# Substitutions in a minibinder against an Enterococcus PTS EIIB type-3 domain-containing protein

Target sequence: MSTAVVVYQSTPMIGTSKFPSGNILGMFKQKKLVSQLNQALEKKGSNWLAVLDDSIADIDLIAQRADAIICVPGLQKQFDFKDYPKEKVFYFDSLSYHELVLDKVIDFLELIKKRKG

Starting binder sequence: GPPLDFDLIFELFSEEETDEIIEAAEEDGGLSDEEKDIRFLTAILYMLFKKSPSLREKFENTYANISLKEIYGNPEILIEAVNNLLKELKKENQ

In silico complex, binder last:
């Protein structure tokens, strides 16, 4: 079972407040994305499981369990991946995220699986 | 107060119904995050009323002494109401 961690918060920085992550509609949309992604992965017989990050964007904790990282729109410049392999990171564009178009992220996860295996 | 029970929403509502709730919340551009949250919670509440008319009666009886403006302007009251009615809908479906 491979784990894809969905990240929706920016990396905390010294002297910078974390962006609020707790608006109700936003959280619902993120949970809906994870739920629908897992349904699509299951229908394909995939060994991937998507989970929503619960570490408050702590890359060290995320990297311990993430075989891939999936970022919501807007995190490309605001998340510090440190030494995490860039080829294992997927970024949603805004339209795909809001329309829940999942075919690109699923193709991405399956490509990683083929390279490993 | 307790947070919104997202898991019950996904259990009890179809994909199409959750799409409708999101669309209702985002129907007008330029809304603040707080305004979108209020519209989102209100949309869930009305979806519950559509799914079971008895839930509307329960809501109206429970909040008979609070103005509609206060209810629909207050996310804590809306979350409480939605969570309670989700639990009631689940009981009705069993």
């Amino acid at each position: 079972m491979s784990t894809a961690v969905v990240v929706y918060q920016s990396t905390p920085m010294i002297g910078t407040s974390k962006f609020p992550s707790g608006n109700i509609l936003g959280m619902f949309k993120q949970k809906k994305l994870v739920s629908q992604l897992n349904q699509a992965l299951e229908k394909k017989g995939s060994n991937w499981l998507a989970v929503l990050d619960d570490s408050i964007a702590d890359i060290d904790l995320i990297a311990q369990r993430a075989d891939a990282i999936i970022c919501v729109p807007g995190l490309q410049k605001q998340f510090d991946f440190k030494d995490y392999p860039k080829e294992k990171v997927f970024y949603f564009d805004s339209l795909s995220y809001h329309e829940l178009v999942l075919d690109k992220v699923i193709d991405f996860l399956e490509l990683i699986k083929k390279r490993k295996g | 107060g307790p947070p919104l029970d997202f898991d019950l929403i996904f259990e009890l509502f179809s994909e199409e119904e959750t799409d409708e709730i999101i669309e209702a919340a985002e129907e007008d551009g330029g809304l603040s995050d707080e305004e979108k949250d209020i519209r989102f919670l209100t949309a869930i509440l009305y979806m519950l009323f559509k799914k079971s008319p008895s839930l509307r009666e329960k809501f109206e009886n429970t909040y008979a002494n609070i103005s509609l403006k206060e209810i629909y302007g207050n996310p804590e009251i809306l979350i409480e109401a939605v969570n309670n009615l989700l639990k009631e809908l689940k009981k009705e479906n069993q």

All structures and binding outcomes described here are computational predictions, and none comes from an assay.

## p.Phe10Trp, p.Asp19Ser, p.Glu26Asn and p.Phe40Met

The predicted outcome of p.Phe10Trp, p.Asp19Ser, p.Glu26Asn and p.Phe40Met is a large loss of binding relative to the starting binder, the initial running best. No reliable complex emerges, so the new contacts are unknown. The original Phe10 and Phe40 both rest against the target's Phe28, while Asp19 and Glu26 form salt bridges with its Lys32 and Lys29. Reshaping the hydrophobic contact while removing both charges may be too disruptive.

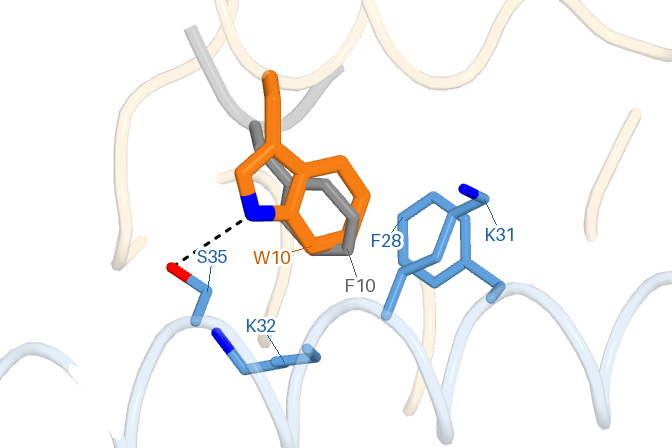
The site of p.Phe10Trp, with the old side chain in gray, the new one in orange and target Phe28, Lys31, Lys32 and Ser35 in blue. These views use one predicted model apiece and draw its polar contacts as dashes; a bond that most other predictions lack is treated as absent in the text.

## p.Ala25Ser, p.Asp37Ser and p.Leu41Trp

When introduced into this binder, p.Ala25Ser, p.Asp37Ser and p.Leu41Trp impair predicted binding. Ser25 still meets the target's Leu25, and Trp41, like the leucine before it, only grazes target Ile24. The likeliest cause lies at binder position 37, where aspartate hydrogen-bonds to the backbone of Ile24 and Leu25 and the shorter serine does not.

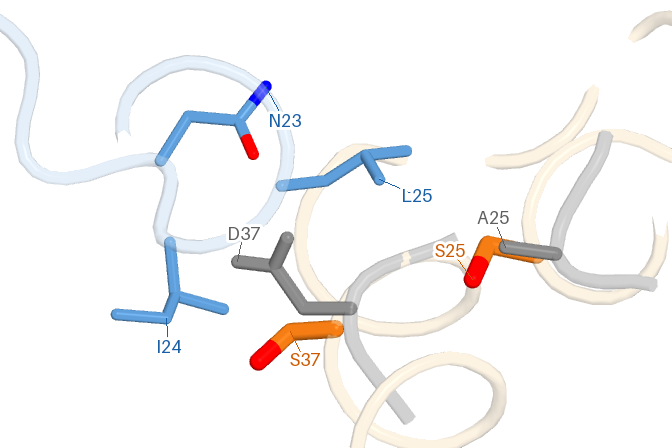
The p.Asp37Ser and p.Ala25Ser substitutions beside target Asn23, Ile24 and Leu25.

## p.Glu15Arg, p.Leu41Gln and p.Ile79Glu

With p.Glu15Arg, p.Leu41Gln and p.Ile79Glu, the binder is expected to bind less tightly. Arg15 adds a hydrogen bond to the target's Gln36, and Gln41 remains marginal. However, Glu79 largely gives up isoleucine's contact with target Ile24, and binder Ile22 loses touch with target Lys32. The lost nonpolar packing plausibly outweighs the new bond.

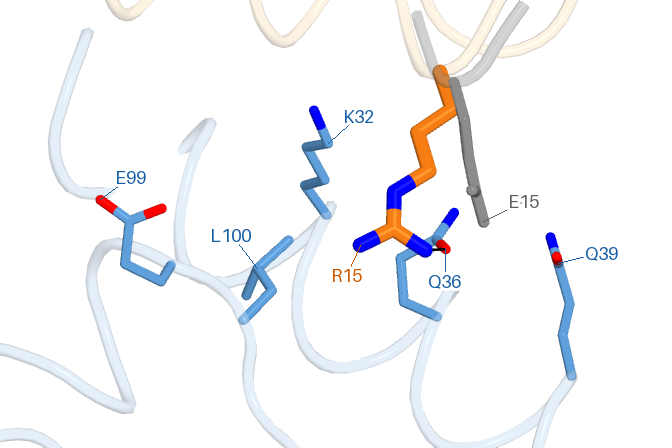
The p.Glu15Arg substitution with target Lys32, Gln36, Gln39, Glu99 and Leu100.

## p.Ile9Met, p.Glu15Asn, p.Ala25Phe and p.Phe40Val

The variant carrying p.Ile9Met, p.Glu15Asn, p.Ala25Phe and p.Phe40Val loses much of its predicted affinity. Met9 still reaches target Phe28, but Asn15 leaves target Gln36. Where Phe40 spans the target's Ile24, Leu25 and Phe28, valine reaches only Leu25.

Despite its size, Phe25 makes less contact with target Leu25 than alanine does. Binder Glu26, Lys36 and Asp37 also lose interactions with that leucine, and Glu26 now meets target His98. Misplaced bulk may be shifting the interface.

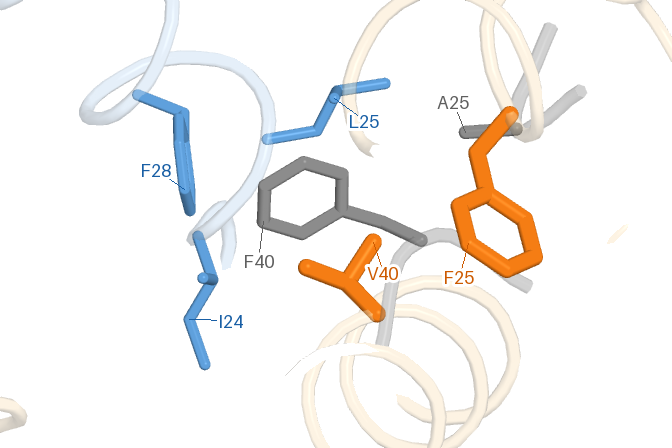
The p.Phe40Val and p.Ala25Phe substitutions against target Ile24, Leu25 and Phe28.

## p.Leu4Tyr, p.Phe6Asn and p.Phe10Trp

Here p.Leu4Tyr, p.Phe6Asn and p.Phe10Trp are evaluated, and the result is predicted to be a far looser binder than the running best. Its placement on the target is uncertain. Binder Leu4 is peripheral, but Phe6 covers target Ile24, Met27, Phe28 and Lys31, a broad surface that a small, polar asparagine probably cannot fill. Trp10 may add crowding.

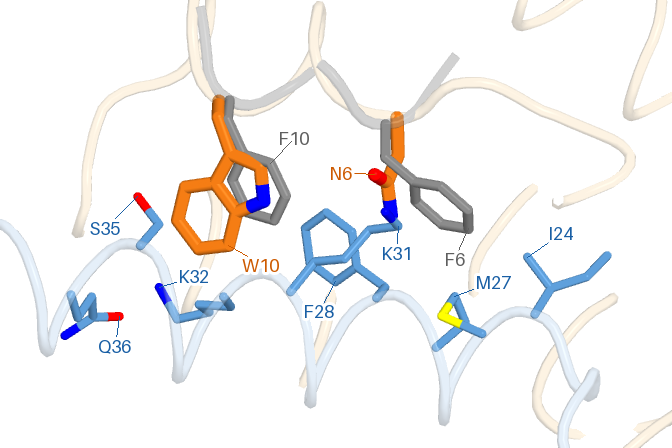
The p.Phe10Trp and p.Phe6Asn substitutions, laid onto the earlier design's pose, near target Ile24, Met27, Phe28, Lys31 and Lys32.

## p.Phe6Tyr, p.Phe10Leu, p.Asp33Glu and p.Lys36Gln

Following p.Phe6Tyr, p.Phe10Leu, p.Asp33Glu and p.Lys36Gln, the binder is predicted to bind more tightly. Tyr6 preserves the aromatic ring and its partners, and Leu10 still contacts the target's Phe28, Lys31 and Lys32. The longer Glu33 reaches target Asn23, Gln36 stays on target Leu25, and binder Ile22 gains contact with that same leucine.

A smaller residue at position 10 may let the helices settle together, although no substitution can be credited alone. All four are carried forward in the new running best.

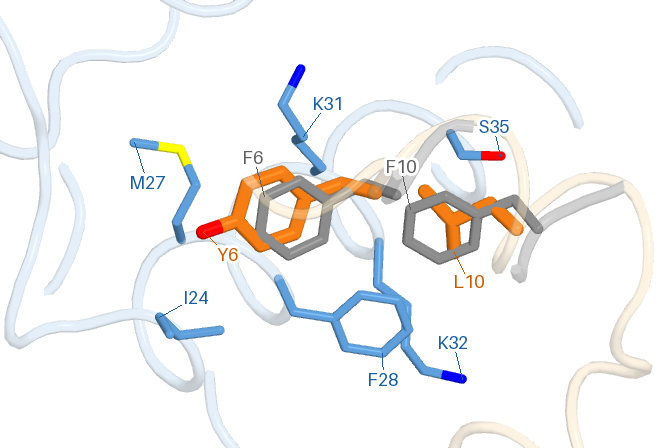
The p.Phe6Tyr and p.Phe10Leu substitutions facing target Ile24, Met27, Phe28, Lys31 and Lys32.

## p.Leu4Arg, p.Tyr6Asn, p.Ile9Arg and p.Asp37Ser

The computed outcome of p.Leu4Arg, p.Tyr6Asn, p.Ile9Arg and p.Asp37Ser is a large loss of binding. The model finds no dependable arrangement of the two proteins. Binder Tyr6 and Ile9 normally shield the target's Phe28, and Asp37 holds its backbone, so this design probably weakens hydrophobic and polar anchors together.

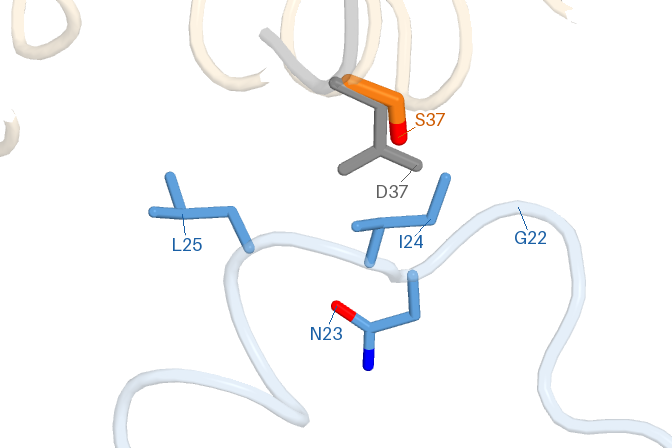
The p.Asp37Ser substitution, laid onto the earlier design's pose, with target Gly22, Asn23, Ile24 and Leu25.

## p.Glu33Asn, p.Ile44Thr, p.Asn65Gly and p.Glu80Asp

When introduced together, p.Glu33Asn, p.Ile44Thr, p.Asn65Gly and p.Glu80Asp have no real effect on predicted binding. Asn33 trades contact with target Asn23 for packing and a backbone hydrogen bond at target Gly22, apparently an even exchange. The other three positions make no lasting contact before or after. The running best is unchanged.

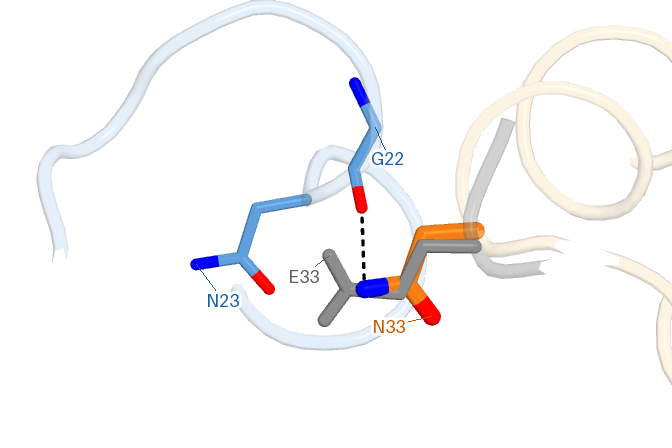
The p.Glu33Asn substitution beside target Gly22 and Asn23.

## p.Glu15Pro, p.Ile21Leu, p.Glu34Asp and p.Pro75Leu

With p.Glu15Pro, p.Ile21Leu, p.Glu34Asp and p.Pro75Leu, the binder is expected to bind about as tightly. Pro15 keeps the backbone hydrogen bond to target Lys32 but leaves target Gln36, and Leu21 withdraws from target Phe28. Binder positions 34 and 75 stay off the interface, while Asp37 gains a hydrogen bond to target Asn23. The lost contacts seem dispensable or compensated, and the substitutions are not retained.

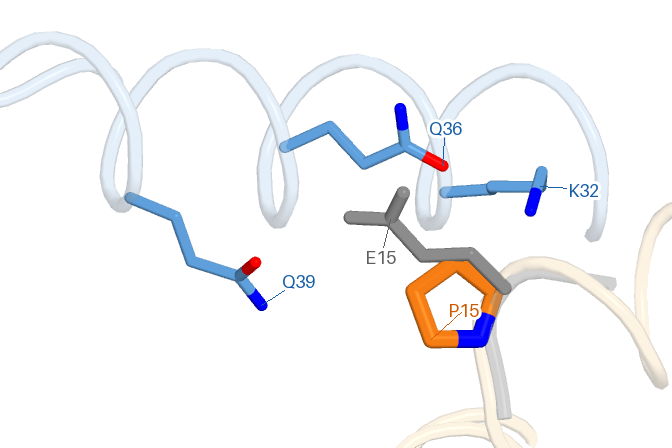
The p.Glu15Pro substitution with target Lys32, Gln36 and Gln39.

## p.Glu15Gln, p.Thr18Gln and p.Asp19Trp

The p.Glu15Gln, p.Thr18Gln and p.Asp19Trp variant gains predicted affinity. Gln15 hydrogen-bonds to the target's Lys32, and Gln18 keeps threonine's bond to that lysine and its packing with Lys32 and Phe28. Trp19 gives up the salt bridge to lie against Lys32 and reach target Glu99 and Leu100.

Exposed salt bridges compete with water, so the broad indole surface may be worth more, especially with two glutamines still satisfying the lysine. This design becomes the running best, with all three substitutions.

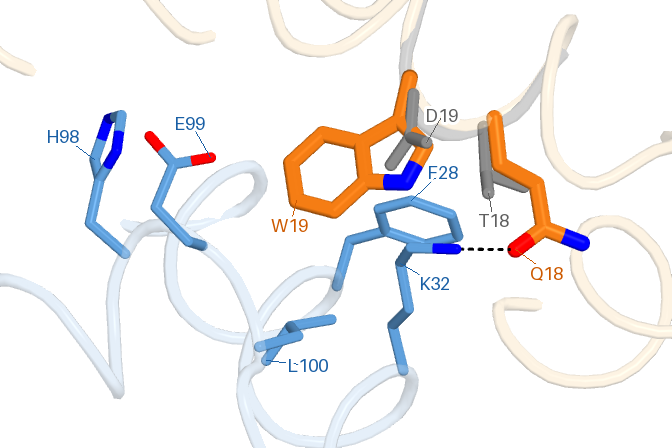
The p.Thr18Gln and p.Asp19Trp substitutions among target Phe28, Lys32, His98, Glu99 and Leu100.

## p.Leu10Phe, p.Asp37Glu and p.Ile79Arg

The next design evaluates p.Leu10Phe, p.Asp37Glu and p.Ile79Arg, and is modelled as a far looser binder than the running best. Its binding mode is unresolved. The starting binder accommodates Phe10, so suspicion falls more on the other two. Glu37 may be too long for aspartate's bonds to the target backbone, and Arg79 replaces a nonpolar partner of target Ile24 with a charge.

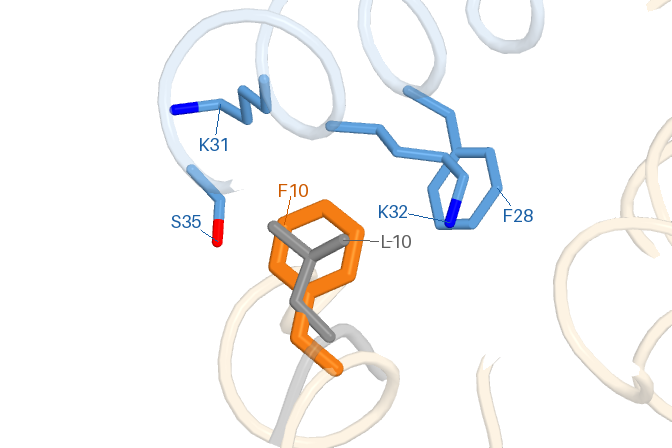
The p.Leu10Phe substitution with target Phe28, Lys31, Lys32 and Ser35.

## p.Tyr6Phe, p.Trp19Asp, p.Ile38Ala and p.Ile79Val

Following p.Tyr6Phe, p.Trp19Asp, p.Ile38Ala and p.Ile79Val, the binder is predicted to bind far less tightly. Phe6 keeps tyrosine's partners. Asp19 restores the salt bridge to target Lys32 but abandons Glu99 and Leu100, and the shorter Val79 scarcely reaches target Ile24. A new bond from binder Gln15 to target Gln36 does not compensate. Position 38 has no stable target contact, so any effect of alanine there is presumably indirect.

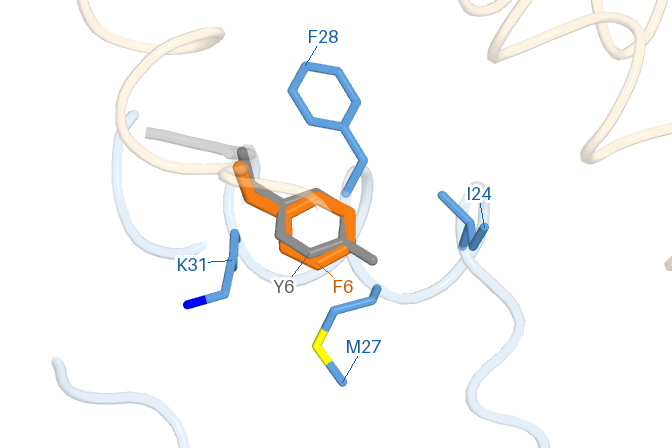
The p.Tyr6Phe substitution against target Ile24, Met27, Phe28 and Lys31.

## p.Gly1Asn, p.Trp19Asp and p.Glu33Asp

The predicted outcome of p.Gly1Asn, p.Trp19Asp and p.Glu33Asp is a loss of binding. Binder position 1 is away from the interface, and position 33 now only brushes target Asn23 with either acid. Asp19 again exchanges packing on target Lys32, Glu99 and Leu100 for the salt bridge, and binder Gln15 again bonds to target Gln36. This is the closest to a direct test of Trp19, and it suggests that the ring outweighs the charge.

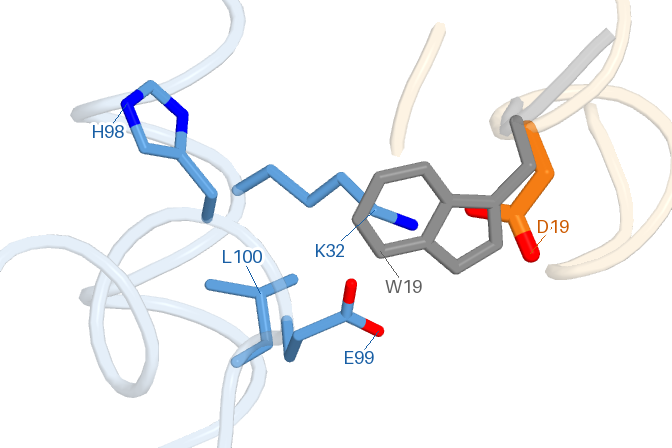
The p.Trp19Asp substitution with target Lys32, His98, Glu99 and Leu100.

## p.Tyr6Phe, p.Gln18Asn and p.Glu33Gln

When introduced into this binder, p.Tyr6Phe, p.Gln18Asn and p.Glu33Gln severely impair predicted binding. No trustworthy complex is obtained, and the earlier contacts do not explain so large an effect from such conservative substitutions. Asn18 may fit poorly against target Phe28 and Lys32, though the short threonine manages there. The hydroxyl of binder Tyr6 could also matter, but it is never tested alone.

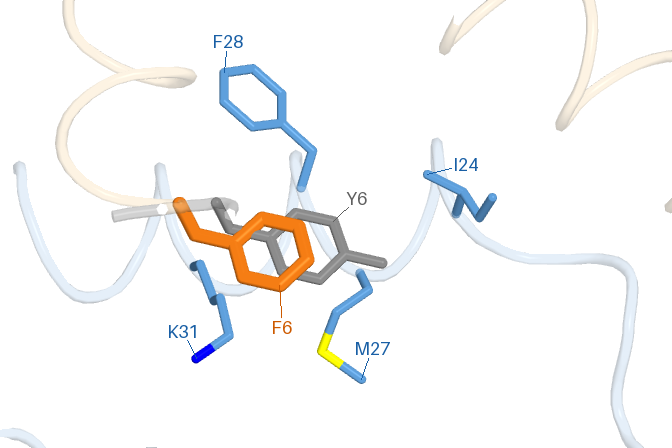
The p.Tyr6Phe substitution, laid onto the earlier design's pose, with target Ile24, Met27, Phe28 and Lys31.

## p.Leu10Met, p.Ile22Phe and p.Asp37Asn

With p.Leu10Met, p.Ile22Phe and p.Asp37Asn, the binder is expected to bind much less tightly. Met10 and Phe22 keep their predecessors' partners, and binder Gln15 and Glu33 gain hydrogen bonds to target Gln36 and Ser17. Asn37, however, bonds to the target backbone at Gly22 and Ile24 instead of Ile24 and Leu25.

Backbone amides at the start of a helix, as here, generally favor a carboxylate, which may explain the loss. Crowding by Phe22 remains possible.

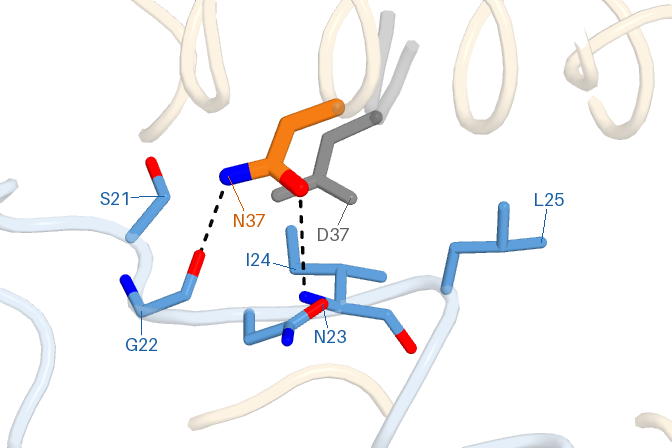
The p.Asp37Asn substitution beside target Ser21, Gly22, Asn23, Ile24 and Leu25.

## p.Ile9Val, p.Leu10Thr and p.Phe40Val

The p.Ile9Val, p.Leu10Thr and p.Phe40Val variant suffers a large drop in predicted affinity. It cannot be placed on the target with confidence. All three original side chains contact the target's Phe28 and every replacement is smaller, which probably leaves that ring poorly enclosed.

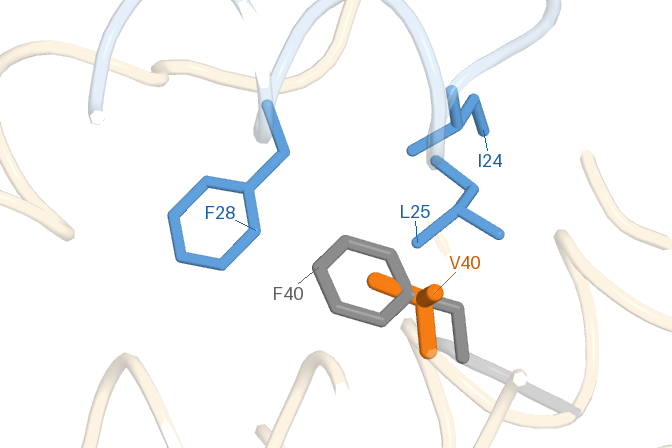
The p.Phe40Val substitution with target Ile24, Leu25 and Phe28.

## p.Gln15Ser, p.Gln18Pro and p.Ile21Leu

Here p.Gln15Ser, p.Gln18Pro and p.Ile21Leu are evaluated, and the product is predicted to be a far looser binder than the running best. Neither Ser15 nor Pro18 hydrogen-bonds to the target's Lys32, although Pro18 still lies against it and Phe28. Binder Ile22 also loses Lys32, and Asp37 loses target Asn23, perhaps because proline distorts the second helix. Leu21 leaves Phe28, but it does so in an earlier neutral design too, making it a less likely cause.

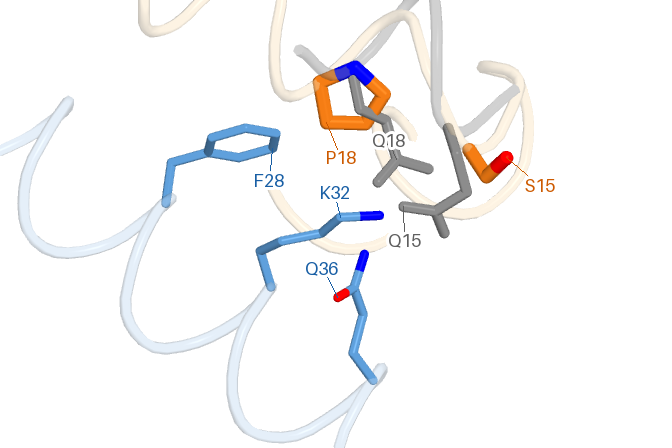
The p.Gln18Pro and p.Gln15Ser substitutions with target Phe28, Lys32 and Gln36.

## The final design and the target's preferences

The best design overall carries p.Phe6Tyr, p.Phe10Leu, p.Glu15Gln, p.Thr18Gln, p.Asp19Trp, p.Asp33Glu and p.Lys36Gln. It is predicted to bind far better than the starting binder, with a confidently modelled interface.

Final binder sequence: GPPLDYDLILELFSQEEQWEIIEAAEEDGGLSEEEQDIRFLTAILYMLFKKSPSLREKFENTYANISLKEIYGNPEILIEAVNNLLKELKKENQ

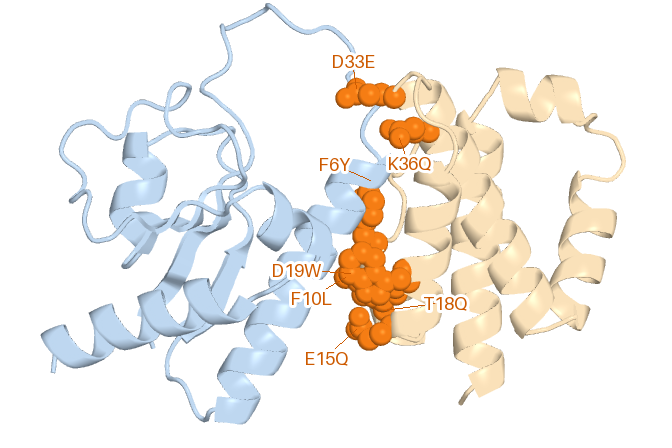
The whole final complex, with the target in pale blue, the binder in pale orange and side chains that differ from the start as orange spheres.

The predictions favor close nonpolar cover of the target's Ile24, Leu25 and Phe28. The binder supplies this with aromatic Tyr6 and Phe40, aliphatic Ile9, Leu10, Ile22 and Ile79, and a small Ala25. They also favor aspartate at binder position 37 to hold the target backbone, since every design replacing it fares worse. Around target Lys32, the preferred combination is hydrogen-bonding glutamines at binder positions 15 and 18 with Trp19 extending to target Glu99 and Leu100. Binder Glu26 retains its salt bridge to target Lys29, while position 33 tolerates some polar variation.

Because substitutions are tested in groups, the cautions are inferences. The predictions disfavor small or polar residues at binder positions 6 and 40, charge at 9 and 79, tryptophan at 10, added bulk at 22 and 25, and proline at 18. New hydrogen bonds at the rim do not appear to repay lost packing or a disturbed Asp37 anchor.